Interviewer: The target is Rap guanine nucleotide exchange factor 1 (epac-1) from Caenorhabditis elegans, possibly one domain of it: CGYSVMAGKAEKILEYVLETRIDALGDDISELDVFVEDFILTHDAFMPDNTVCNFLKSYYFRTPYRATRDSITDSCTEEVRCKRRVVQFVYVWCSLLRVNFFLNPVTNSFVEELFCHVIDDRKRLGGMEDILTRIGSIR

The starting minibinder has 100 residues: DPFKLLRKARQYLSEGQHDRALDVLEKALSIDPDDPYVWYFMGFVYRKMGDLEKAAEHFERAVELAPDDELYLKFLARVYEELGRKEEAEKLYERARELE

In silico complex, binder last:
């Protein structure tokens, strides 16, 4: 089992975390999810920090296919939901690593980059205010 | 250089080298024996090893050192639940909620 095979599997695990475990937390960040904790503390062996950040950035910018939806509002809501999932995951990530999250230049730089993306997206997307608040509290 | 030691411990843990992770964390404790995060992390390693009693002992120390940290309270409560100590776990969850 090579590293590239583990990386593909790792991306599916992270996608599951974002779409299932992070969504289940909702706004209650203080609840402890064992699966998320295990992933965050052990992912280095199969998914380096920069690979995690690259996937999160890719996921943040997903634009769900709109042609089969009932309305444009549904498409914009799903786009914002992808962005919320990423910011929520990063919030849990820094909460579990504490100061070590910010001393790591990879993760620290990613938060700054993500903050800028949220600011830019607020100019064109409604429903971004809670996401801006959350990423701002990380900084 | 405790932050470097913690990163090294995470690396050993993710590679399944639990004893080496604990050795590095013991070194971090020699630098600052009152760092609740190091005690928490050792508890997490023991939980991954399946030694829930030692996990509880180390989480208890983290809570002792940082009694107002709701996450440490929840980590300990979860291990108490895994040990079947449900009344003790519930008391800790209640403490964590009172701090919010």
């Amino acid at each position: 089992c090579g590293y590239s095979v583990m990386a593909g599997k790792a991306e599916k695990i992270l996608e599951y975390v974002l779409e299932t475990r992070i969504d289940a937390l909702g706004d209650d960040i203080s609840e402890l999810d064992v699966f998320v904790e295990d992933f965050i503390l052990t992912h280095d062996a199969f998914m380096p920090d920069n690979t995690v950040c690259n996937f999160l950035k890719s996921y943040y910018f997903r634009t769900p296919y709109r042609a089969t939806r009932d309305s444009i509002t549904d498409s914009c809501t799903e786009e914002v939901r992808c962005k919320r999932r990423v910011v929520q995951f990063v919030y849990v990530w820094c909460s579990l690593l504490r100061v070590n999250f910010f001393l790591n230049p990879v993760t620290n730089s990613f938060v700054e980059e993500l903050f800028c993306h949220v600011i830019d997206d607020r100019k064109r997307l409604g429903g971004m205010e809670d996401i801006l608040t959350r990423i701002g509290s990380i900084r | 250089d405790p932050f470097k030691l913690l990163r090294k411990a995470r690396q050993y843990l993710s590679e399944g080298q639990h004893d080496r992770a604990l050795d590095v964390l013991e070194k971090a404790l020699s630098i600052d024996p009152d760092d609740p995060y190091v005690w928490y992390f050792m508890g997490f390693v023991y939980r991954k090893m399946g030694d829930l009693e030692k996990a509880a002992e180390h989480f208890e120390r983290a809570v002792e050192l940082a009694p107002d940290d709701e996450l440490y309270l929840k980590f300990l409560a979860r291990v108490y639940e895994e040990l079947g100590r449900k009344e003790e776990a519930e008391k800790l969850y209640e403490r964590a909620r009172e701090l919010e």

Where do they meet?

Designer: Binder helices 1, 3 and 5 face a largely helical target site, with hydrophobic L41, L96 and L97, acidic E37 and D38, and basic R98. The structures and binding effects are all computed, not measured, and may be mistaken.

Interviewer: How do the binder mutations F44W and F75W affect the bound state?

Designer: It is predicted to be destabilised, so the starting design stays. F44, on helix 3, originally rests against target E37, D38 and L41, and F75, on helix 5, against target L32 and L96. With both enlarged, no reliable pose emerges, so contacts cannot explain the loss.

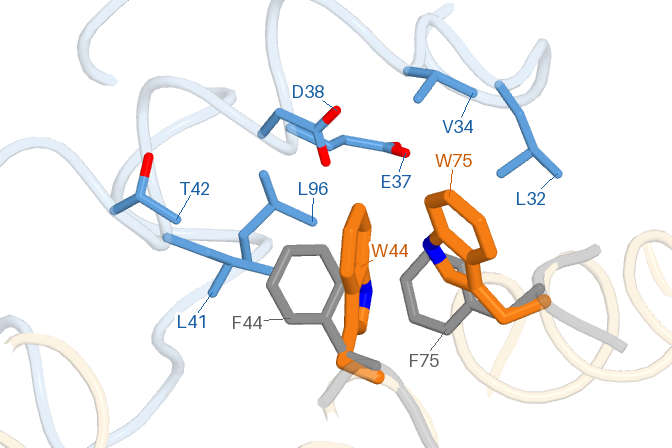
F44W and F75W, old side chains gray and new ones orange, with target residues including L32, L41 and L96 in blue. Each close-up shows one of several predicted models, with close polar atoms joined by dashes; the text follows the consensus of the predictions, so the two can differ.

Interviewer: Which way does affinity move with L71F?

Designer: Sharply upward in the prediction, making this the current lead. On helix 5, leucine only grazes target S95 and R98, whereas phenylalanine settles against R98. A flat ring may suit arginine's flat charged group, though contacts also shift elsewhere.

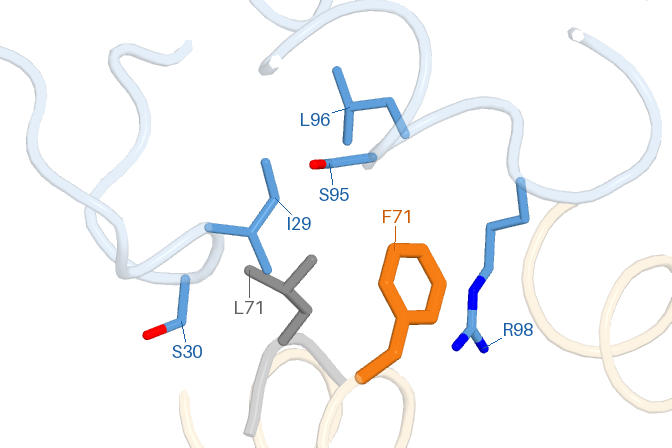
L71F with target S95, L96 and R98.

Interviewer: If I drop the design with Y37W, F44W and F71L, do I miss a better binder?

Designer: No, predicted binding declines. On helix 3, W37 keeps tyrosine's hydrogen bond to the target L96 backbone but stops packing against that residue. W44 adds a hydrogen bond to target E37, and L71 still reaches target R98. Losing the ring at 71 may contribute, but no mutation is isolated.

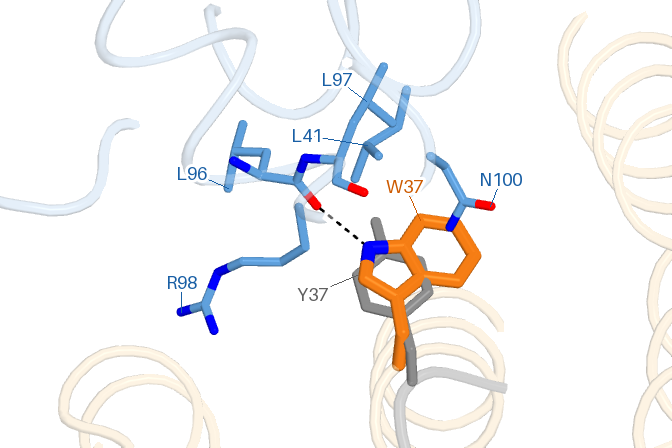
Y37W with target L96, L97 and R98.

Interviewer: Label L6W, F44Y and F71L together as gain, loss or neutral.

Designer: A predicted gain, and all three carry forward. On helix 1, W6 reaches target L97 as well as N100. Y44 keeps target L41 and trades packing against E37 for a hydrogen bond to D38, a natural partner for a hydroxyl. Together they seem to outweigh the return to L71, which still meets target R98.

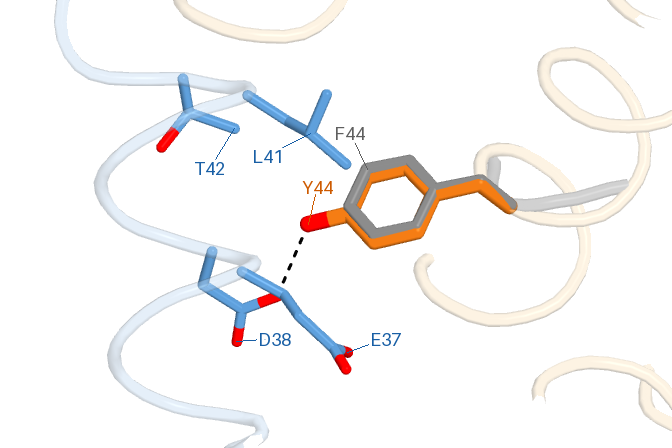
F44Y with target E37, D38 and L41.

Interviewer: If built, would a design with F3T, S14K and L71Q beat the current lead?

Designer: Probably not; it is predicted to fall far short. In the lead, helix 1 sets F3 against target N100, L103 and N104, and S14 against target T42 and A45, while L71 meets target R98. The variant cannot be placed reliably. Lost hydrophobic surface or crowding by lysine could be responsible.

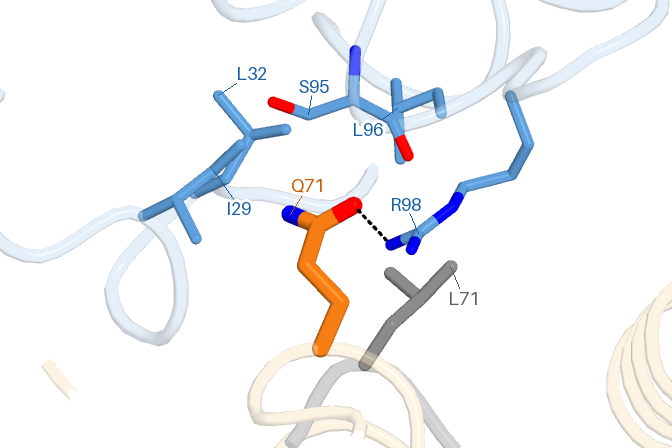
L71Q with target S95, L96 and R98.

Interviewer: In your opinion, do W6L, F41Y and Y44W push affinity up or down?

Designer: Far down, by prediction. L6 loses hold of target L97 and N100, and W44 gives up the bond to target D38. On helix 3, Y41 presses against target L41, which phenylalanine only brushes, but its hydroxyl may be costly beside a leucine. Binder R10 also loses hydrogen bonds to the target backbone.

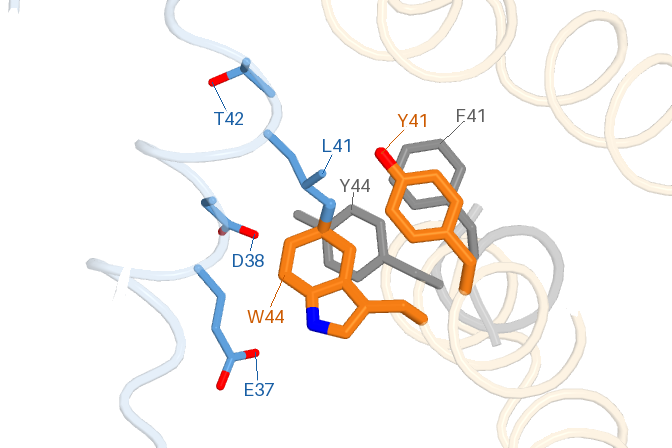
Y44W and F41Y with target E37, D38 and L41.

Interviewer: How would you characterise the bound state with F3W, W6L and Y44W?

Designer: Essentially unaltered in the model, so the lead stays. W3 keeps target N100 and L103 but loses N104, and L6 scarcely reaches N100. W44 exchanges the bond to target D38 for broader packing across E37, L41, L96 and L97. Gains and losses may cancel.

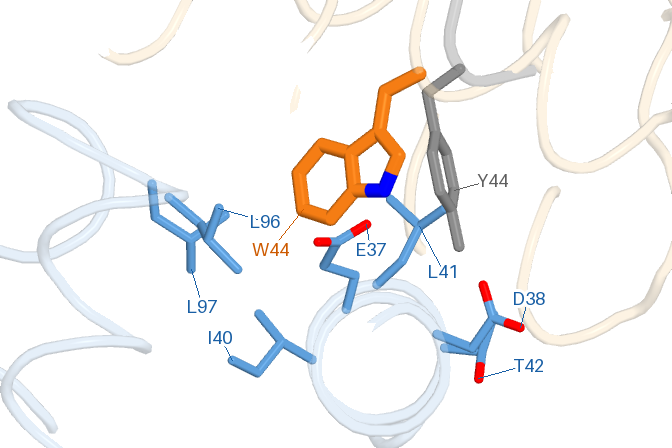
Y44W with target E37, L41, L96 and L97.

Interviewer: Where does affinity go with W6L, F41W and Y44W?

Designer: Steeply downward, as computed. W41 gains packing against target L41 and L97, but L6 lets go of target L97 and W44 lacks the bond to D38. Tryptophans a helical turn apart may shift the fit, since binder F3, R10 and L13 each lose a contact.

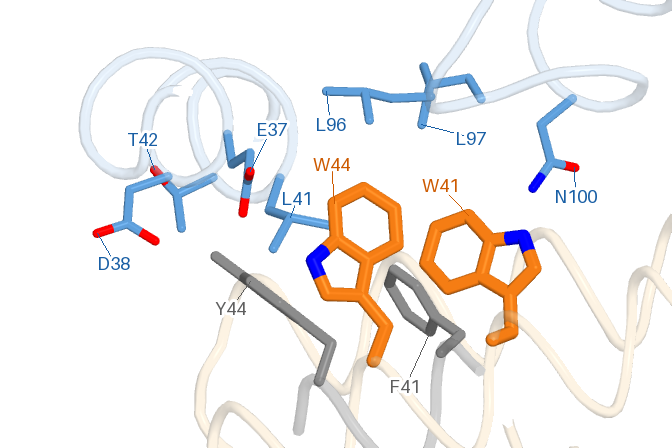
Y44W and F41W with target L41, L96 and L97.

Interviewer: If I drop the design with W6L, Y37F and Y44W, do I miss a better binder?

Designer: Yes, keep it; it is predicted to bind slightly better and becomes the current lead. F37 loses tyrosine's bond to the target L96 backbone but stays against L97 and R98, while binder Y40 now bonds to that backbone. W44 trades the bond to target D38 for coverage of E37, L41, L96 and L97, and L6 largely withdraws. Broader hydrophobic packing may repay the lost hydroxyls, though the credit is shared.

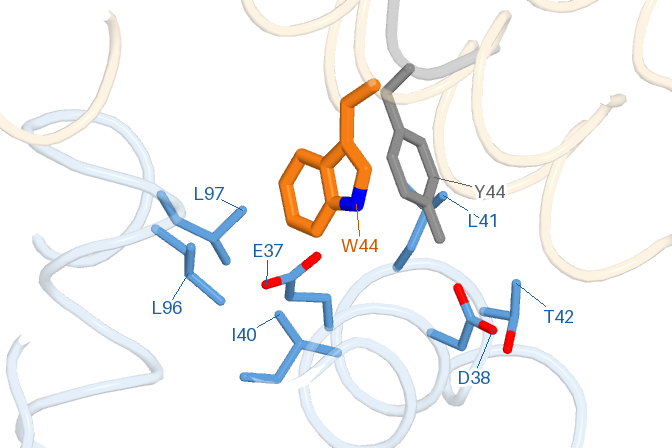
Y44W with target E37, L41, L96 and L97.

Interviewer: Is F37Y with F41L a gain, a loss or neutral?

Designer: A large predicted loss. In the lead, F37 lies against target L97 and R98, and F41 against target L41. The variant has no dependable pose, so I can only suggest that leucine replaces the ring at 41 poorly.

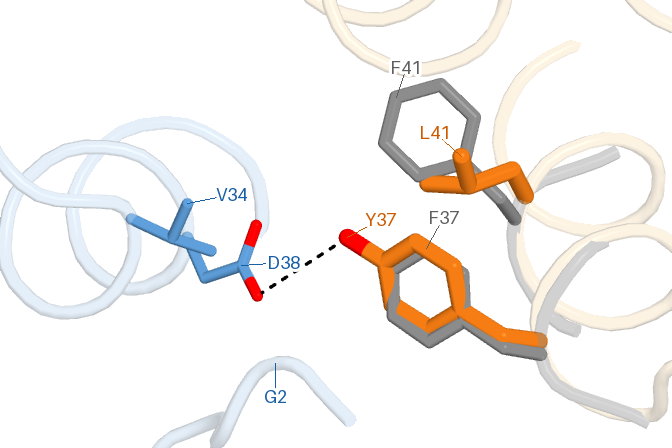
F37Y and F41L, with the old binder laid onto the new pose, and target G2, V34 and D38.

Interviewer: Would a design with F37Y and E70S outdo the current lead?

Designer: Probably not; predicted binding looks weaker, though that is uncertain. Y37 keeps the ring's packing and adds hydrogen bonds to the backbone of target L96 and L97. On helix 5, E70 only skims target S30, and serine finds no lasting partner. These contacts do not clearly explain a decline.

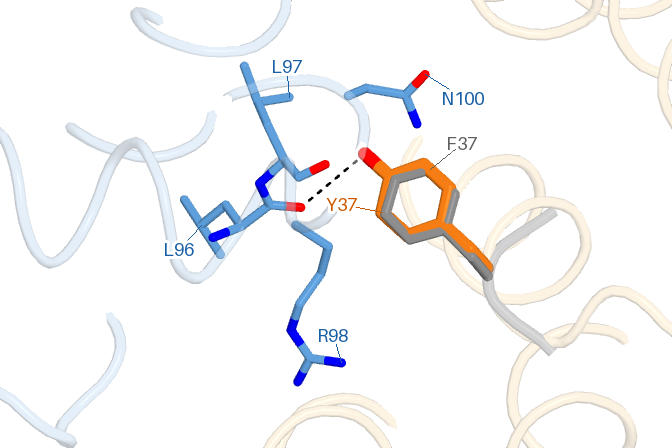
F37Y with target L96, L97 and R98.

Interviewer: What is your view on F37Y with K74R: affinity up or down?

Designer: Well down, in the prediction. On helix 5, K74 hydrogen-bonds to target S30, including its backbone, and lies against L32. Arginine merely rests against S30, so its broader tip may fit this target loop poorly. Y37 regains the bond to the target L96 backbone, but may share the blame.

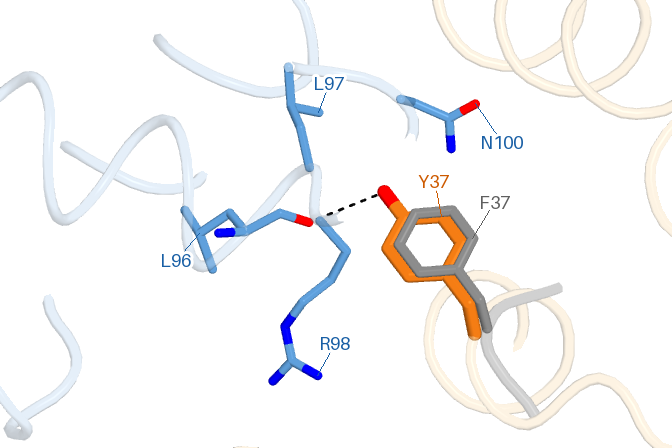
F37Y with target L96, L97, R98 and N100.

Interviewer: What do R7Y and F37Y do to the bound state?

Designer: It is slightly destabilised in the model. Position 7, on helix 1, stays peripheral, grazing target N100 instead of N104. Y37 adds a bond to the target L97 backbone, which perhaps fails to repay stripping water from its hydroxyl.

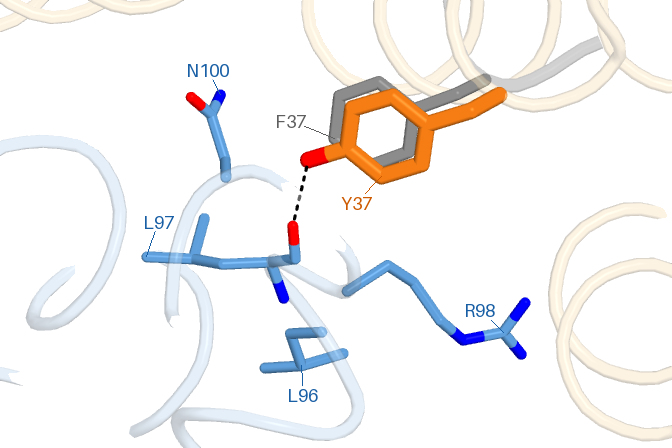
F37Y with target L97, R98 and N100.

Interviewer: Which direction does affinity take with F37Y and F41I?

Designer: Strongly downward, as modelled. Y37 bonds to the target L96 backbone, but I41 loses phenylalanine's contact with target L41. Binder L13 also leaves that leucine, and W44 leaves target L96. Since F37Y costs little alongside R7Y, position 41 is the likelier cause.

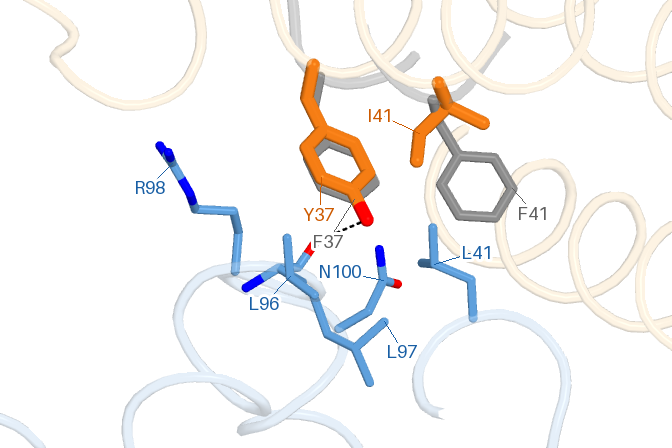
F37Y and F41I with target L41, L96 and L97.

Interviewer: Which design comes out best overall?

Designer: The lead formed by W6L, Y37F and Y44W. It differs from the start only by Y37F and F44W, yet is predicted to bind far better, with a confidently modelled interface: DPFKLLRKARQYLSEGQHDRALDVLEKALSIDPDDPFVWYFMGWVYRKMGDLEKAAEHFERAVELAPDDELYLKFLARVYEELGRKEEAEKLYERARELE

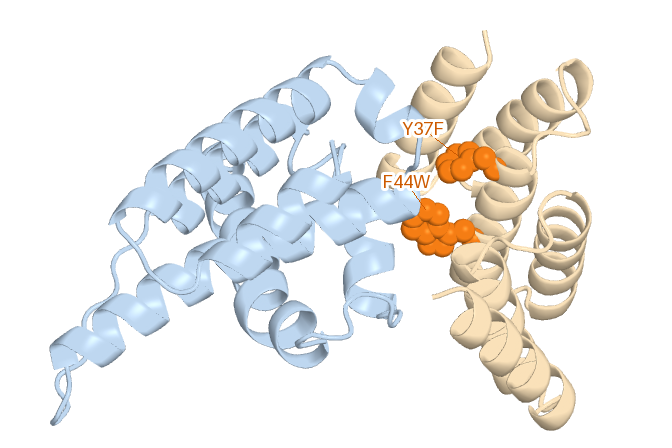
The whole final complex, target pale blue and binder pale orange, with Y37F and F44W as orange spheres.

Interviewer: So what does this target want from a binder?

Designer: The predictions favour an aromatic centre on helix 3: F37 against target L97 and R98, F41 against target L41, and W44 spanning target E37 and the leucines. W44 depends on its company, since it also appears in losing designs.

Around that centre, they favour keeping a ring at binder 3, a small serine at 14, and hydrophobic side chains at 71 and 75. Phenylalanine at 71 helps the starting design but is untested in the best one. Binder K74 holds target S30, while binder K48, D69 and R78 form salt bridges with target D38, R98 and E37, respectively, though those three are never varied.

The predictions disfavour designs that replace F41, whether with larger rings or branched side chains, and those carrying K74R, F75W or the polar trio F3T, S14K and L71Q. Each warning comes from combined mutations, and the most consistent is to keep phenylalanine at 41.